# Designing a minibinder against a Porphyromonas GntR-family regulator

The target was a transcriptional regulator of the GntR family from Porphyromonas. Its binding site lay mostly on helices, with adjoining loops and strands, and the starting design was an 80-residue minibinder that met it with two helices.

Target sequence: MIMITPRFNPQVVIYAQIEQRIKEKILSGEYPAGTQIPSVRQLAAELETNANTIFRAYENLQNEGLIYPKKGLGLYVSETAEMLLRDEAYRVLTEEELPELFAQLKVLNMDILEVVRRHADWVKQQGDPDA

Starting binder sequence: SEEIRRQIRIVERKIRILRRIMRPIADAVDELMELEREHGDEIADAAADAGEKAYLDVMYYVAKLQRILRRLQAELAREQ

Modelled complex:
């Protein structure tokens, strides 16, 4: 046995990875709006990390409006969390990722119609019954 | 206008005080969890649980004060 499987990417701060995992669980429906998320102590034990790291992640998620505390009860997923996450993903895609793609297409002299054609092929390969 | 600015300063001070105690509570929770893990200490376990609840209650009051602050700042802007 050579290496313990890493739970976290060592090149990314741990609390940011925890934030991302929780965002993914919200978007997937594993953490539905209005439901309680794991306690700080429970999650710290499960991930084998400090409670301090989980507190930091949860505080950041609250500041983004994705979770909120109910006094004496714990932390809950905001009713707007999915919408906020989708809006931010859309902003990042349109304001950051697409412009970077367009700059690369220009460097490569690649026509946008090639991208459209590759997207259509990609959709077919997903095995989508509605495609 | 000066009354609203005074209220803003009071709310900002409350937020600073509450945030100042959050890190020591989190540190204490980690130390208590280590004692529980190392020795099976039931008092350390109960204290860690209480510490987490206290941290979350502070988060709750900070969020409440931040909403009050935003309302006061909006009121101040409208008086100009």
């Amino acid at each position: 046995m050579i290496m313990i499987t890493p739970r976290f990417n060592p090149q990314v701060v741990i609390y940011a990875q925890i934030e991302q995992r929780i965002k993914e669980k919200i978007l997937s429906g594993e953490y539905p709006a209005g439901t309680q998320i794991p306690s700080v102590r429970q999650l710290a034990a499960e991930l084998e990390t400090n409670a301090n790291t989980i507190f930091r992640a949860y505080e950041n998620l609250q500041n983004e409006g994705l979770i909120y505390p109910k006094k004496g009860l714990g932390l809950y997923v905001s009713e707007t969390a999915e919408m906020l996450l989708r809006d931010e993903a859309y902003r990042v895609l349109t304001e950051e990722e697409l412009p970077e793609l367009f700059a690369q297409l220009k460097v490569l002299n690649m026509d946008i119609l090639e991208v459209v054609r590759r997207h259509a092929d990609w959709v077919k390969q997903q095995g989508d019954p509605d495609a | 206008s000066e009354e609203i600015r005074r209220q803003i300063r009071i709310v900002e001070r409350k937020i600073r005080i509450l945030r100042r105690i959050m890190r020591p509570i989190a540190d204490a929770v980690d130390e208590l969890m280590e004692l529980e893990r190392e020795h099976g200490d039931e008092i350390a376990d109960a204290a860690a649980d209480a510490g987490e609840k206290a941290y979350l209650d502070v988060m709750y009051y900070v969020a409440k004060l931040q909403r009050i602050l935003r309302r006061l700042q909006a009121e101040l802007a409208r008086e100009q």

Nothing was measured at the bench: all structures and outcomes described here were computed predictions.

The middle of the site offered a largely nonpolar surface made of target Val40, Phe55, Tyr58 and Leu75. Around it lay the target's positively charged Arg41, the stretch from Asn50 to Asn52, and a polar edge of Glu59, Gln62 and Asn63. The binder's first helix ran past target Asn52 and Phe55, while its second stretched from target Arg41 to Pro69 and Lys71.

Each variant was made from the template, meaning the best design up to that point. Changes always refer to binder positions.

## The faces near target Asn52 and Gln62

The variant D30R+M33V was predicted to bind more weakly than the starting template. On the first helix, binder Asp30 had hydrogen-bonded to the backbone of target Ala51 and Asn52. These residues begin a helix, where exposed amide groups suit an acceptor such as aspartate. Arginine stayed in contact but made neither bond, while binder Val33 touched target Arg41 as methionine had. The lost bonds were a plausible cause, although the changes were not tested apart.

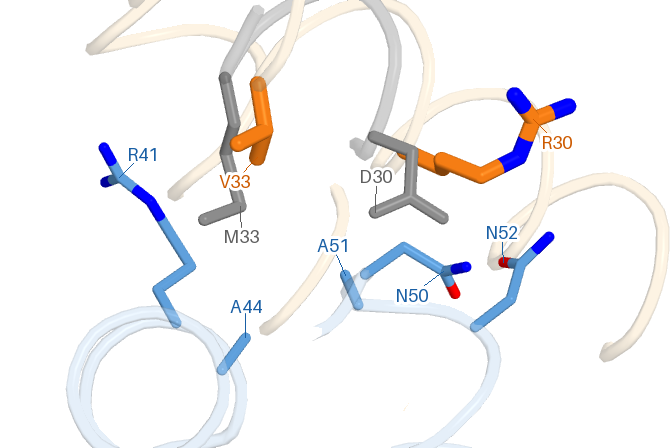
D30R+M33V near target Arg41, Asn50, Ala51 and Asn52, with old side chains in gray, new ones in orange and target residues in blue. These views use one predicted model apiece and draw its polar contacts as dashes; a bond that most other predictions lack is treated as absent in the text.

For A26K+D30G+Y55F, the predicted effect was negative. Binder Lys26 gained a salt bridge to target Glu59, but binder Phe55, lacking the tyrosine hydroxyl, lost a hydrogen bond to that same residue. Binder Gly30 only grazed target Ala51 and gave up the backbone bonds. The new charge pair apparently could not offset these losses.

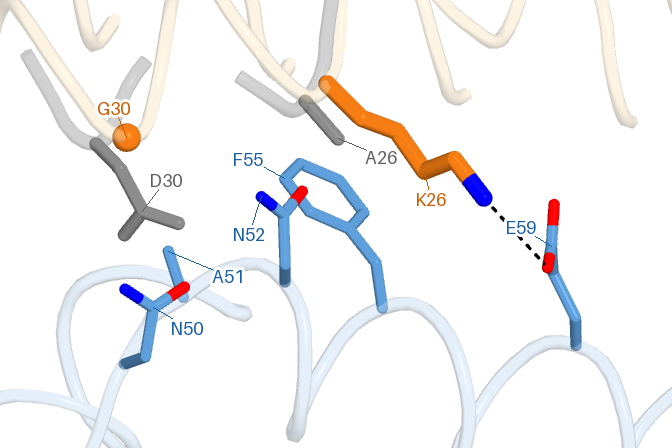
A26K+D30G beside target Ala51, Asn52, Phe55 and Glu59.

D57E+M59F left predicted binding about the same, and the template was kept. On the second helix, binder Asp57 had bonded to the backbone of target Gly72, whereas the longer glutamate lay against target Lys71. Binder Phe59 retained methionine's contact with target Gln62 and reached target Glu59 and Leu75, though its backbone no longer bonded to Gln62. Gains and losses may have balanced.

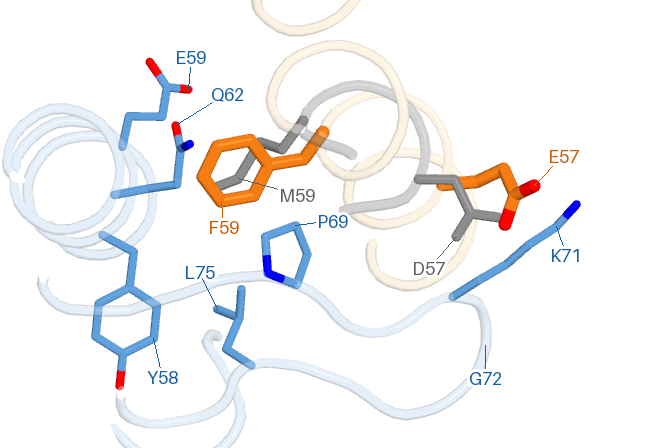
D57E+M59F with target Glu59, Gln62, Lys71, Gly72 and Leu75.

## The backbone of target Val40 and Arg41

With E52R+Y55F+L56G, the design was predicted to bind far more weakly. In the template, binder Glu52 accepted hydrogen bonds from the backbone of target Val40 and Arg41, at the start of another helix, and binder Leu56 covered target Gly74 and Leu75. The variant could not be placed reliably, so its contacts were unknown. Arginine cannot stand in for a carboxylate acceptor and glycine offers no side chain to bury, so either may have contributed.

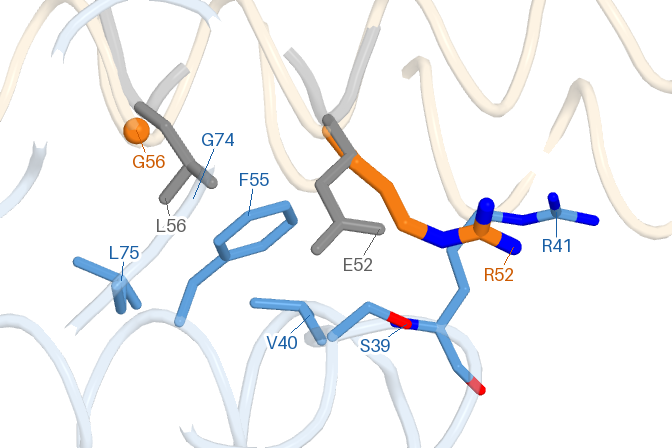
E52R+L56G laid onto the template's pose, near target Val40, Arg41, Gly74 and Leu75.

A26P+D30N+E52P had a strongly negative predicted effect. Again, no dependable arrangement of the complex emerged. Proline lacks the amide hydrogen that a helix needs, and here it entered both helices, at positions that had touched target Phe55. Distorted helices and the loss of the binder's Glu52 carboxylate were both reasonable explanations.

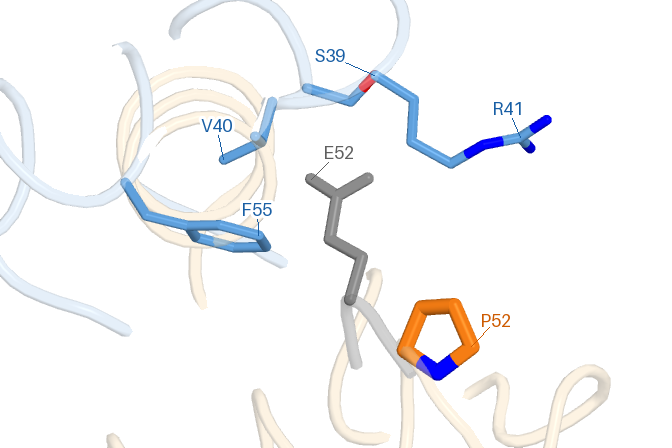
E52P superimposed on the template's pose, beside target Ser39, Val40, Arg41 and Phe55.

The combination A48I+E52K+M59Q was predicted to bind much more weakly. The binder adopted a different pose, in which none of the new residues kept a stable hold on the target. Binder Ala48 had sat against target Arg41, where isoleucine may have been too bulky, and lysine reversed the charge at binder position 52. Every variant so far that removed Glu52 had fared very poorly, which suggested an anchoring role without isolating it.

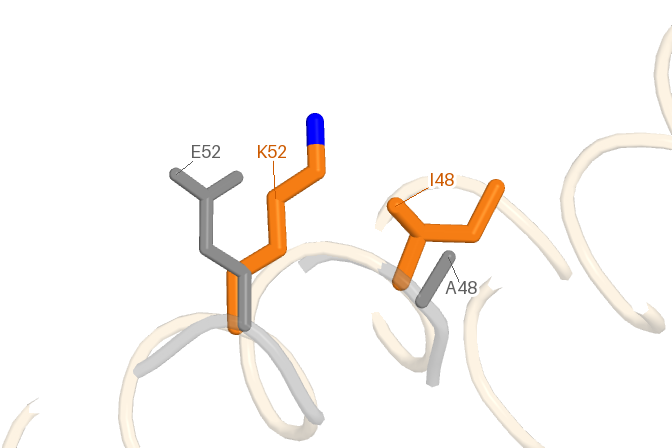
A48I+E52K, with the old binder laid onto the new pose and no target residue near enough to draw.

## The surface from target Phe55 to Arg41

The variant R19Q+Y55W was predicted to bind more tightly, and it became the template. Binder Tyr55 had touched target Phe55 and hydrogen-bonded to target Glu59. Tryptophan kept both interactions and spread across target Val40, Tyr58 and Leu75. Its broad indole ring, which carries an NH donor, seemed well matched to a nonpolar patch with an acidic rim. Binder Gln19 also bonded to target Asn63, whereas arginine had made no lasting contact, so both changes may have helped.

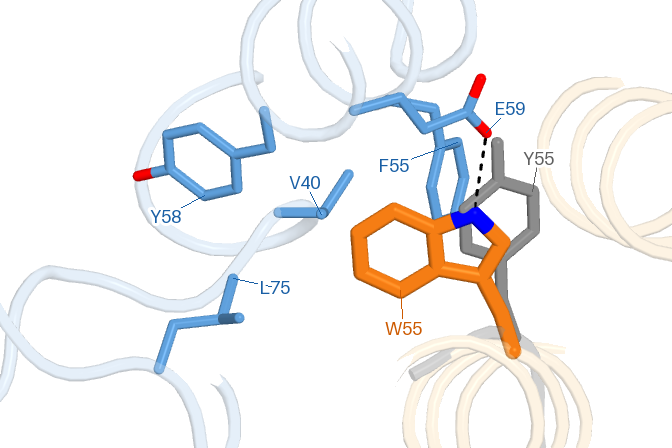
Y55W against target Val40, Phe55, Tyr58, Glu59 and Leu75.

For I17E+D30S+M33D, the predicted effect was positive, and these changes joined R19Q+Y55W in the template. Binder Met33 had simply rested against target Arg41, but aspartate added a salt bridge. Binder Ser30 bonded to the backbone of target Asn52 in place of aspartate's bond to Ala51. Nearby, binder Glu36 now paired with target Arg41, and binder Arg37 reached the backbone of target Ala44 and Thr49. A more acidic setting for the target arginine was a likely benefit. Binder position 17 made no steady contact before or after.

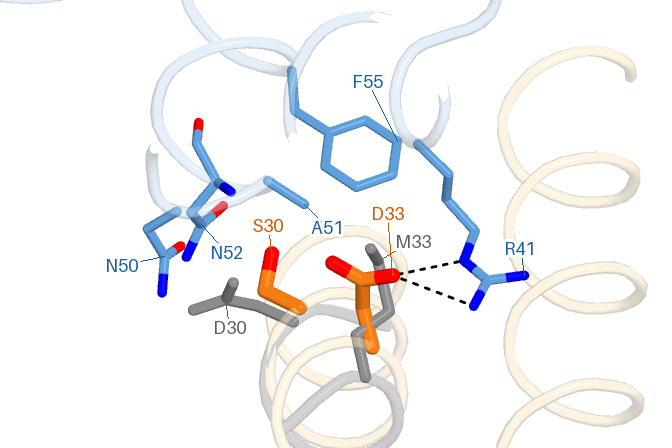
D30S+M33D near target Arg41, Ala51 and Asn52.

S30T+R37V+D45N made no appreciable difference to predicted binding and was not carried forward. Binder Thr30, which shares serine's hydroxyl, preserved the bond to the target Asn52 backbone. Binder Val37 lost arginine's backbone contacts, and binder Asn45 replaced a salt bridge to target Arg41 with a hydrogen bond. Neither lost interaction appeared essential in this combination.

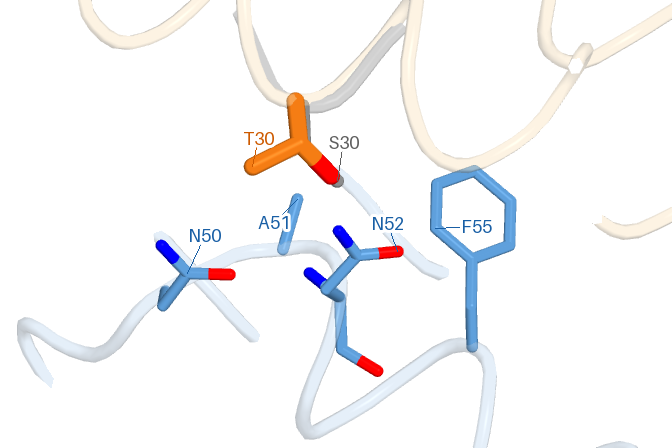
S30T beside target Asn50, Ala51, Asn52 and Phe55.

With R37I+W55F, the design was predicted to bind more weakly. Of the target residues that tryptophan had covered, the smaller ring touched only Phe55, and it had no donor for target Glu59. Binder Ile37 lost the bonds to target Ala44 and Thr49. Because a similar loss had been tolerated in the preceding variant, the ring was the likelier cause.

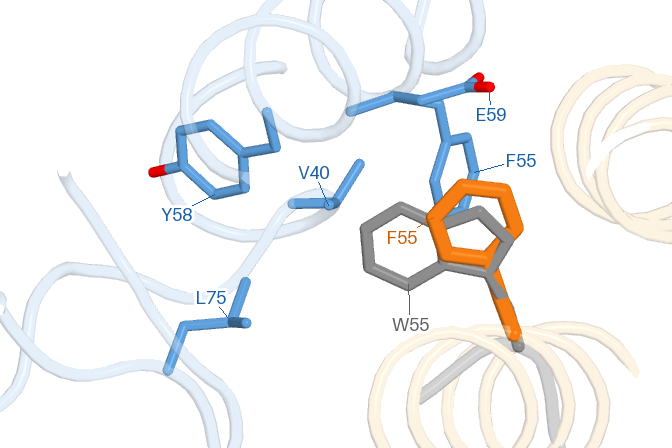
W55F among target Val40, Phe55, Tyr58, Glu59 and Leu75.

The predicted effect of M22E+S30G+D45S was negative. Binder Met22 had lain against target Glu59, so glutamate there brought like charges together. Binder Gly30 lost the bond to the target Asn52 backbone, and binder Ser45 kept a backbone bond to target Arg41 but no salt bridge. Any of these could have cost affinity in the model.

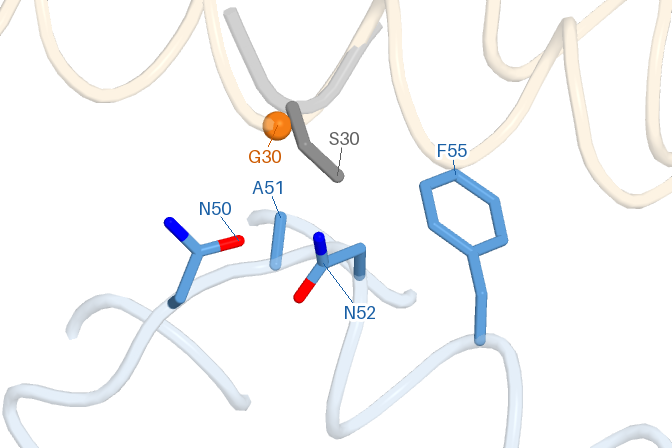
S30G next to target Asn50, Ala51 and Asn52.

## The central patch and its polar borders

S30D+W55Y+M59A was predicted to bind far more weakly. Binder Tyr55 contacted target Phe55 and bonded to its backbone, but left the rest of tryptophan's footprint. Alanine was too short to reproduce binder Met59's packing against target Glu59, Gln62 and Pro69, and binder Asp30 shifted its backbone bond to target Ala51. Shrinking side chains on neighboring helical turns probably left the center poorly filled.

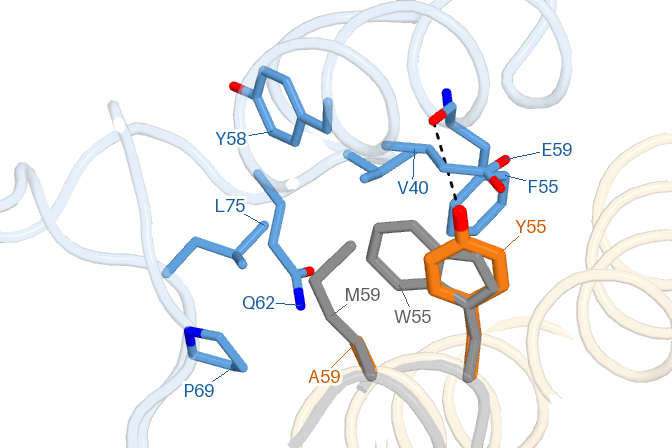
W55Y+M59A with target Phe55, Glu59, Gln62, Pro69 and Leu75.

For D33K+W55Y+A63Y, the predicted effect was strongly negative. Tyrosine again covered less of the central patch. Binder Lys33 replaced a favorable charge with one likely to repel target Arg41, which it scarcely touched. At the far end, binder Tyr63 reached target Tyr68 as well as Pro69, evidently without making up the difference.

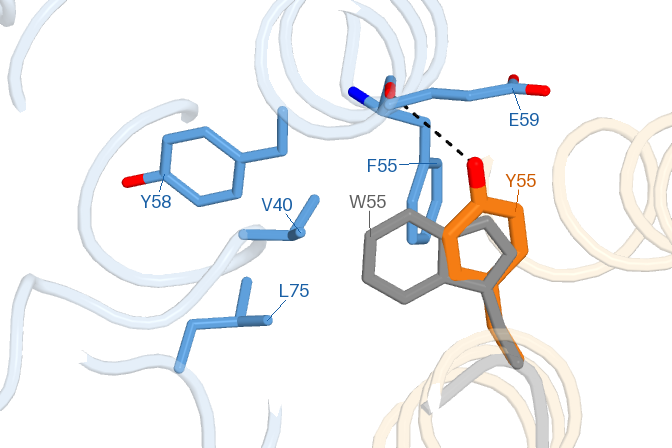
W55Y beside target Val40, Phe55, Tyr58, Glu59 and Leu75.

The variant S30D+W55Y+M59L was predicted to bind much more weakly. This time binder Tyr55 did hydrogen-bond to target Glu59, and binder Asp30 bonded to the backbone of target Ala51 and Asn52. Yet tryptophan's broad contact was gone, binder Leu59 touched only target Gln62, and binder Glu36 lost its salt bridge to target Arg41. The hydrogen bonds seemed unable to compensate.

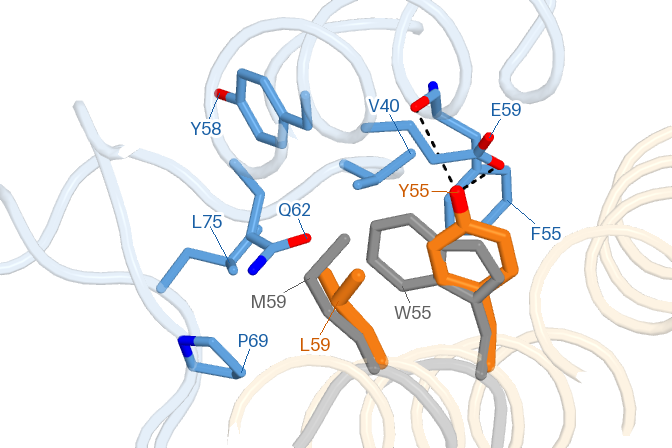
W55Y+M59L near target Phe55, Tyr58, Glu59, Gln62 and Pro69.

D33M+W55Y, which restored two starting residues, had a negative predicted effect. Binder Met33 still touched target Arg41, but the salt bridges from binder positions 33 and 36 disappeared, and tyrosine's contact narrowed to target Phe55. This was consistent with roles for both charge pairing and ring size.

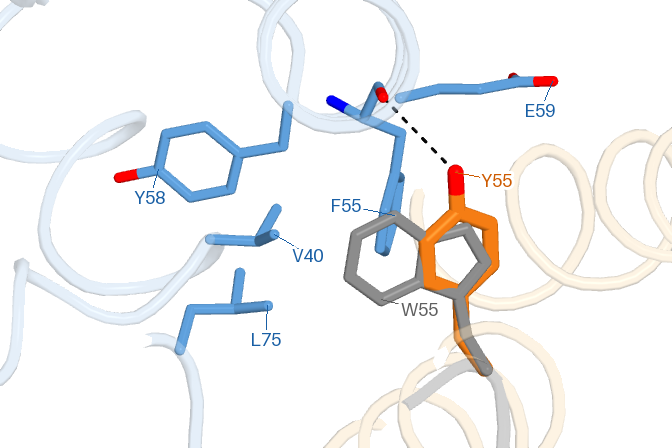
W55Y facing target Val40, Phe55, Tyr58 and Leu75.

With D45E+A48K, the design was predicted to bind more weakly. Binder Glu45 kept the salt bridge to target Arg41, but binder Lys48 put a positive charge beside that arginine, where a small alanine had fitted. Binder Asp33 and Glu36 both lost their salt bridges to it, suggesting that lysine disturbed the surrounding acidic cluster.

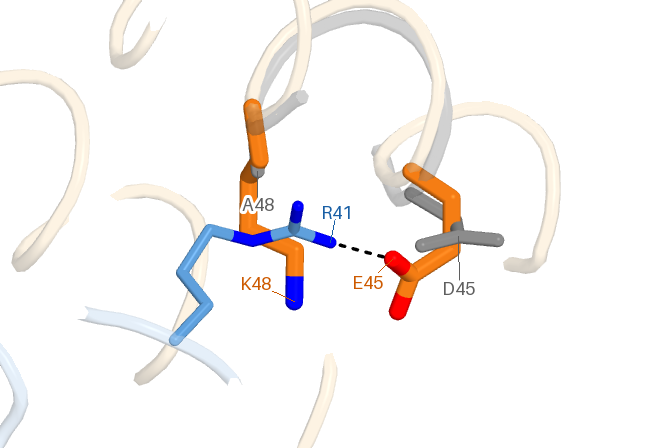
D45E+A48K around target Arg41.

The predicted effect of D33E+W55Y was negative. Binder Glu33 preserved aspartate's contact and salt bridge with target Arg41, while tyrosine again engaged only target Phe55. This pointed most directly to the value of tryptophan, although binder Glu36 and Arg37 also lost interactions and the longer acid may have played a part.

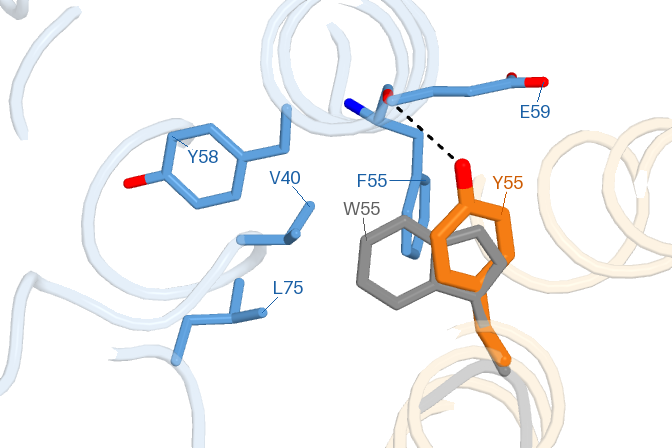
W55Y with target Phe55, Tyr58, Glu59 and Leu75.

D45N+E52D+W55F was predicted to bind far more weakly. Binder Asp52 still bonded to the backbone of target Val40 and Arg41, binder Asn45 traded a salt bridge for a hydrogen bond, and the new phenylalanine reached only target Val40 and Phe55. Contacts along the first helix also shifted, perhaps because the shorter acid drew the binder into a new position. The contacts did not fully explain the size of the loss.

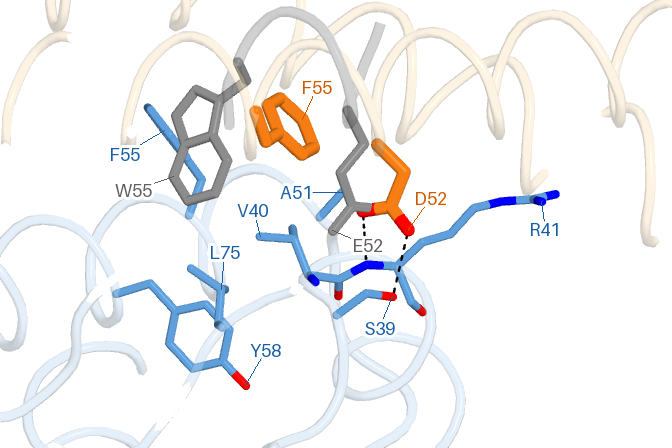
E52D+W55F near target Ser39, Val40, Arg41 and Phe55.

## The whole interface

The best design carried I17E+R19Q+D30S+M33D+Y55W. It was predicted to bind far more tightly than the starting binder, and its interface was modelled with confidence.

Final binder sequence: SEEIRRQIRIVERKIRELQRIMRPIADAVSELDELEREHGDEIADAAADAGEKAWLDVMYYVAKLQRILRRLQAELAREQ

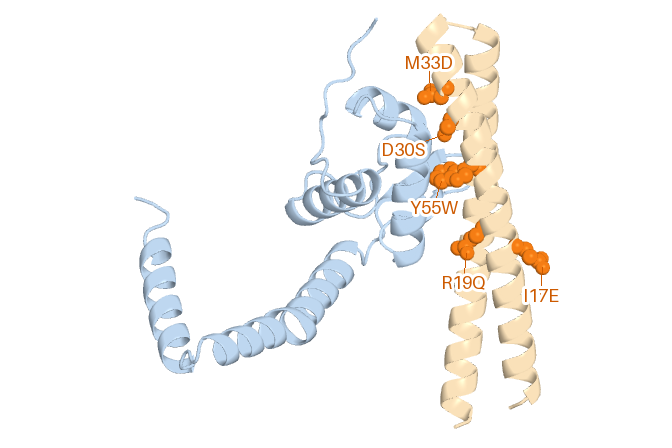
The final complex, with the target in pale blue, the binder in pale orange and side chains that differ from the start as orange spheres.

At the center, the predictions favored tryptophan at binder position 55, spanning target Val40, Phe55, Tyr58 and Leu75 and bonding to Glu59. Sizeable nonpolar side chains, binder Leu56 and Met59, extended that contact. They also favored glutamate at binder position 52, facing the backbone of target Val40 and Arg41.

Around target Arg41, the preferred arrangement was acidic, with binder Asp33, Glu36, Asp45 and Asp49 beside a small Ala48. Serine or threonine at binder position 30 suited the target Asn52 backbone, and binder Gln19 supplied a partner for target Asn63.

Since changes were tested in groups, these preferences remained inferences. On that footing, the predictions argued against smaller rings at binder position 55, positive charges at 30, 33, 48 or 52, an acid at 22, and glycine or proline on the contacting faces of the helices.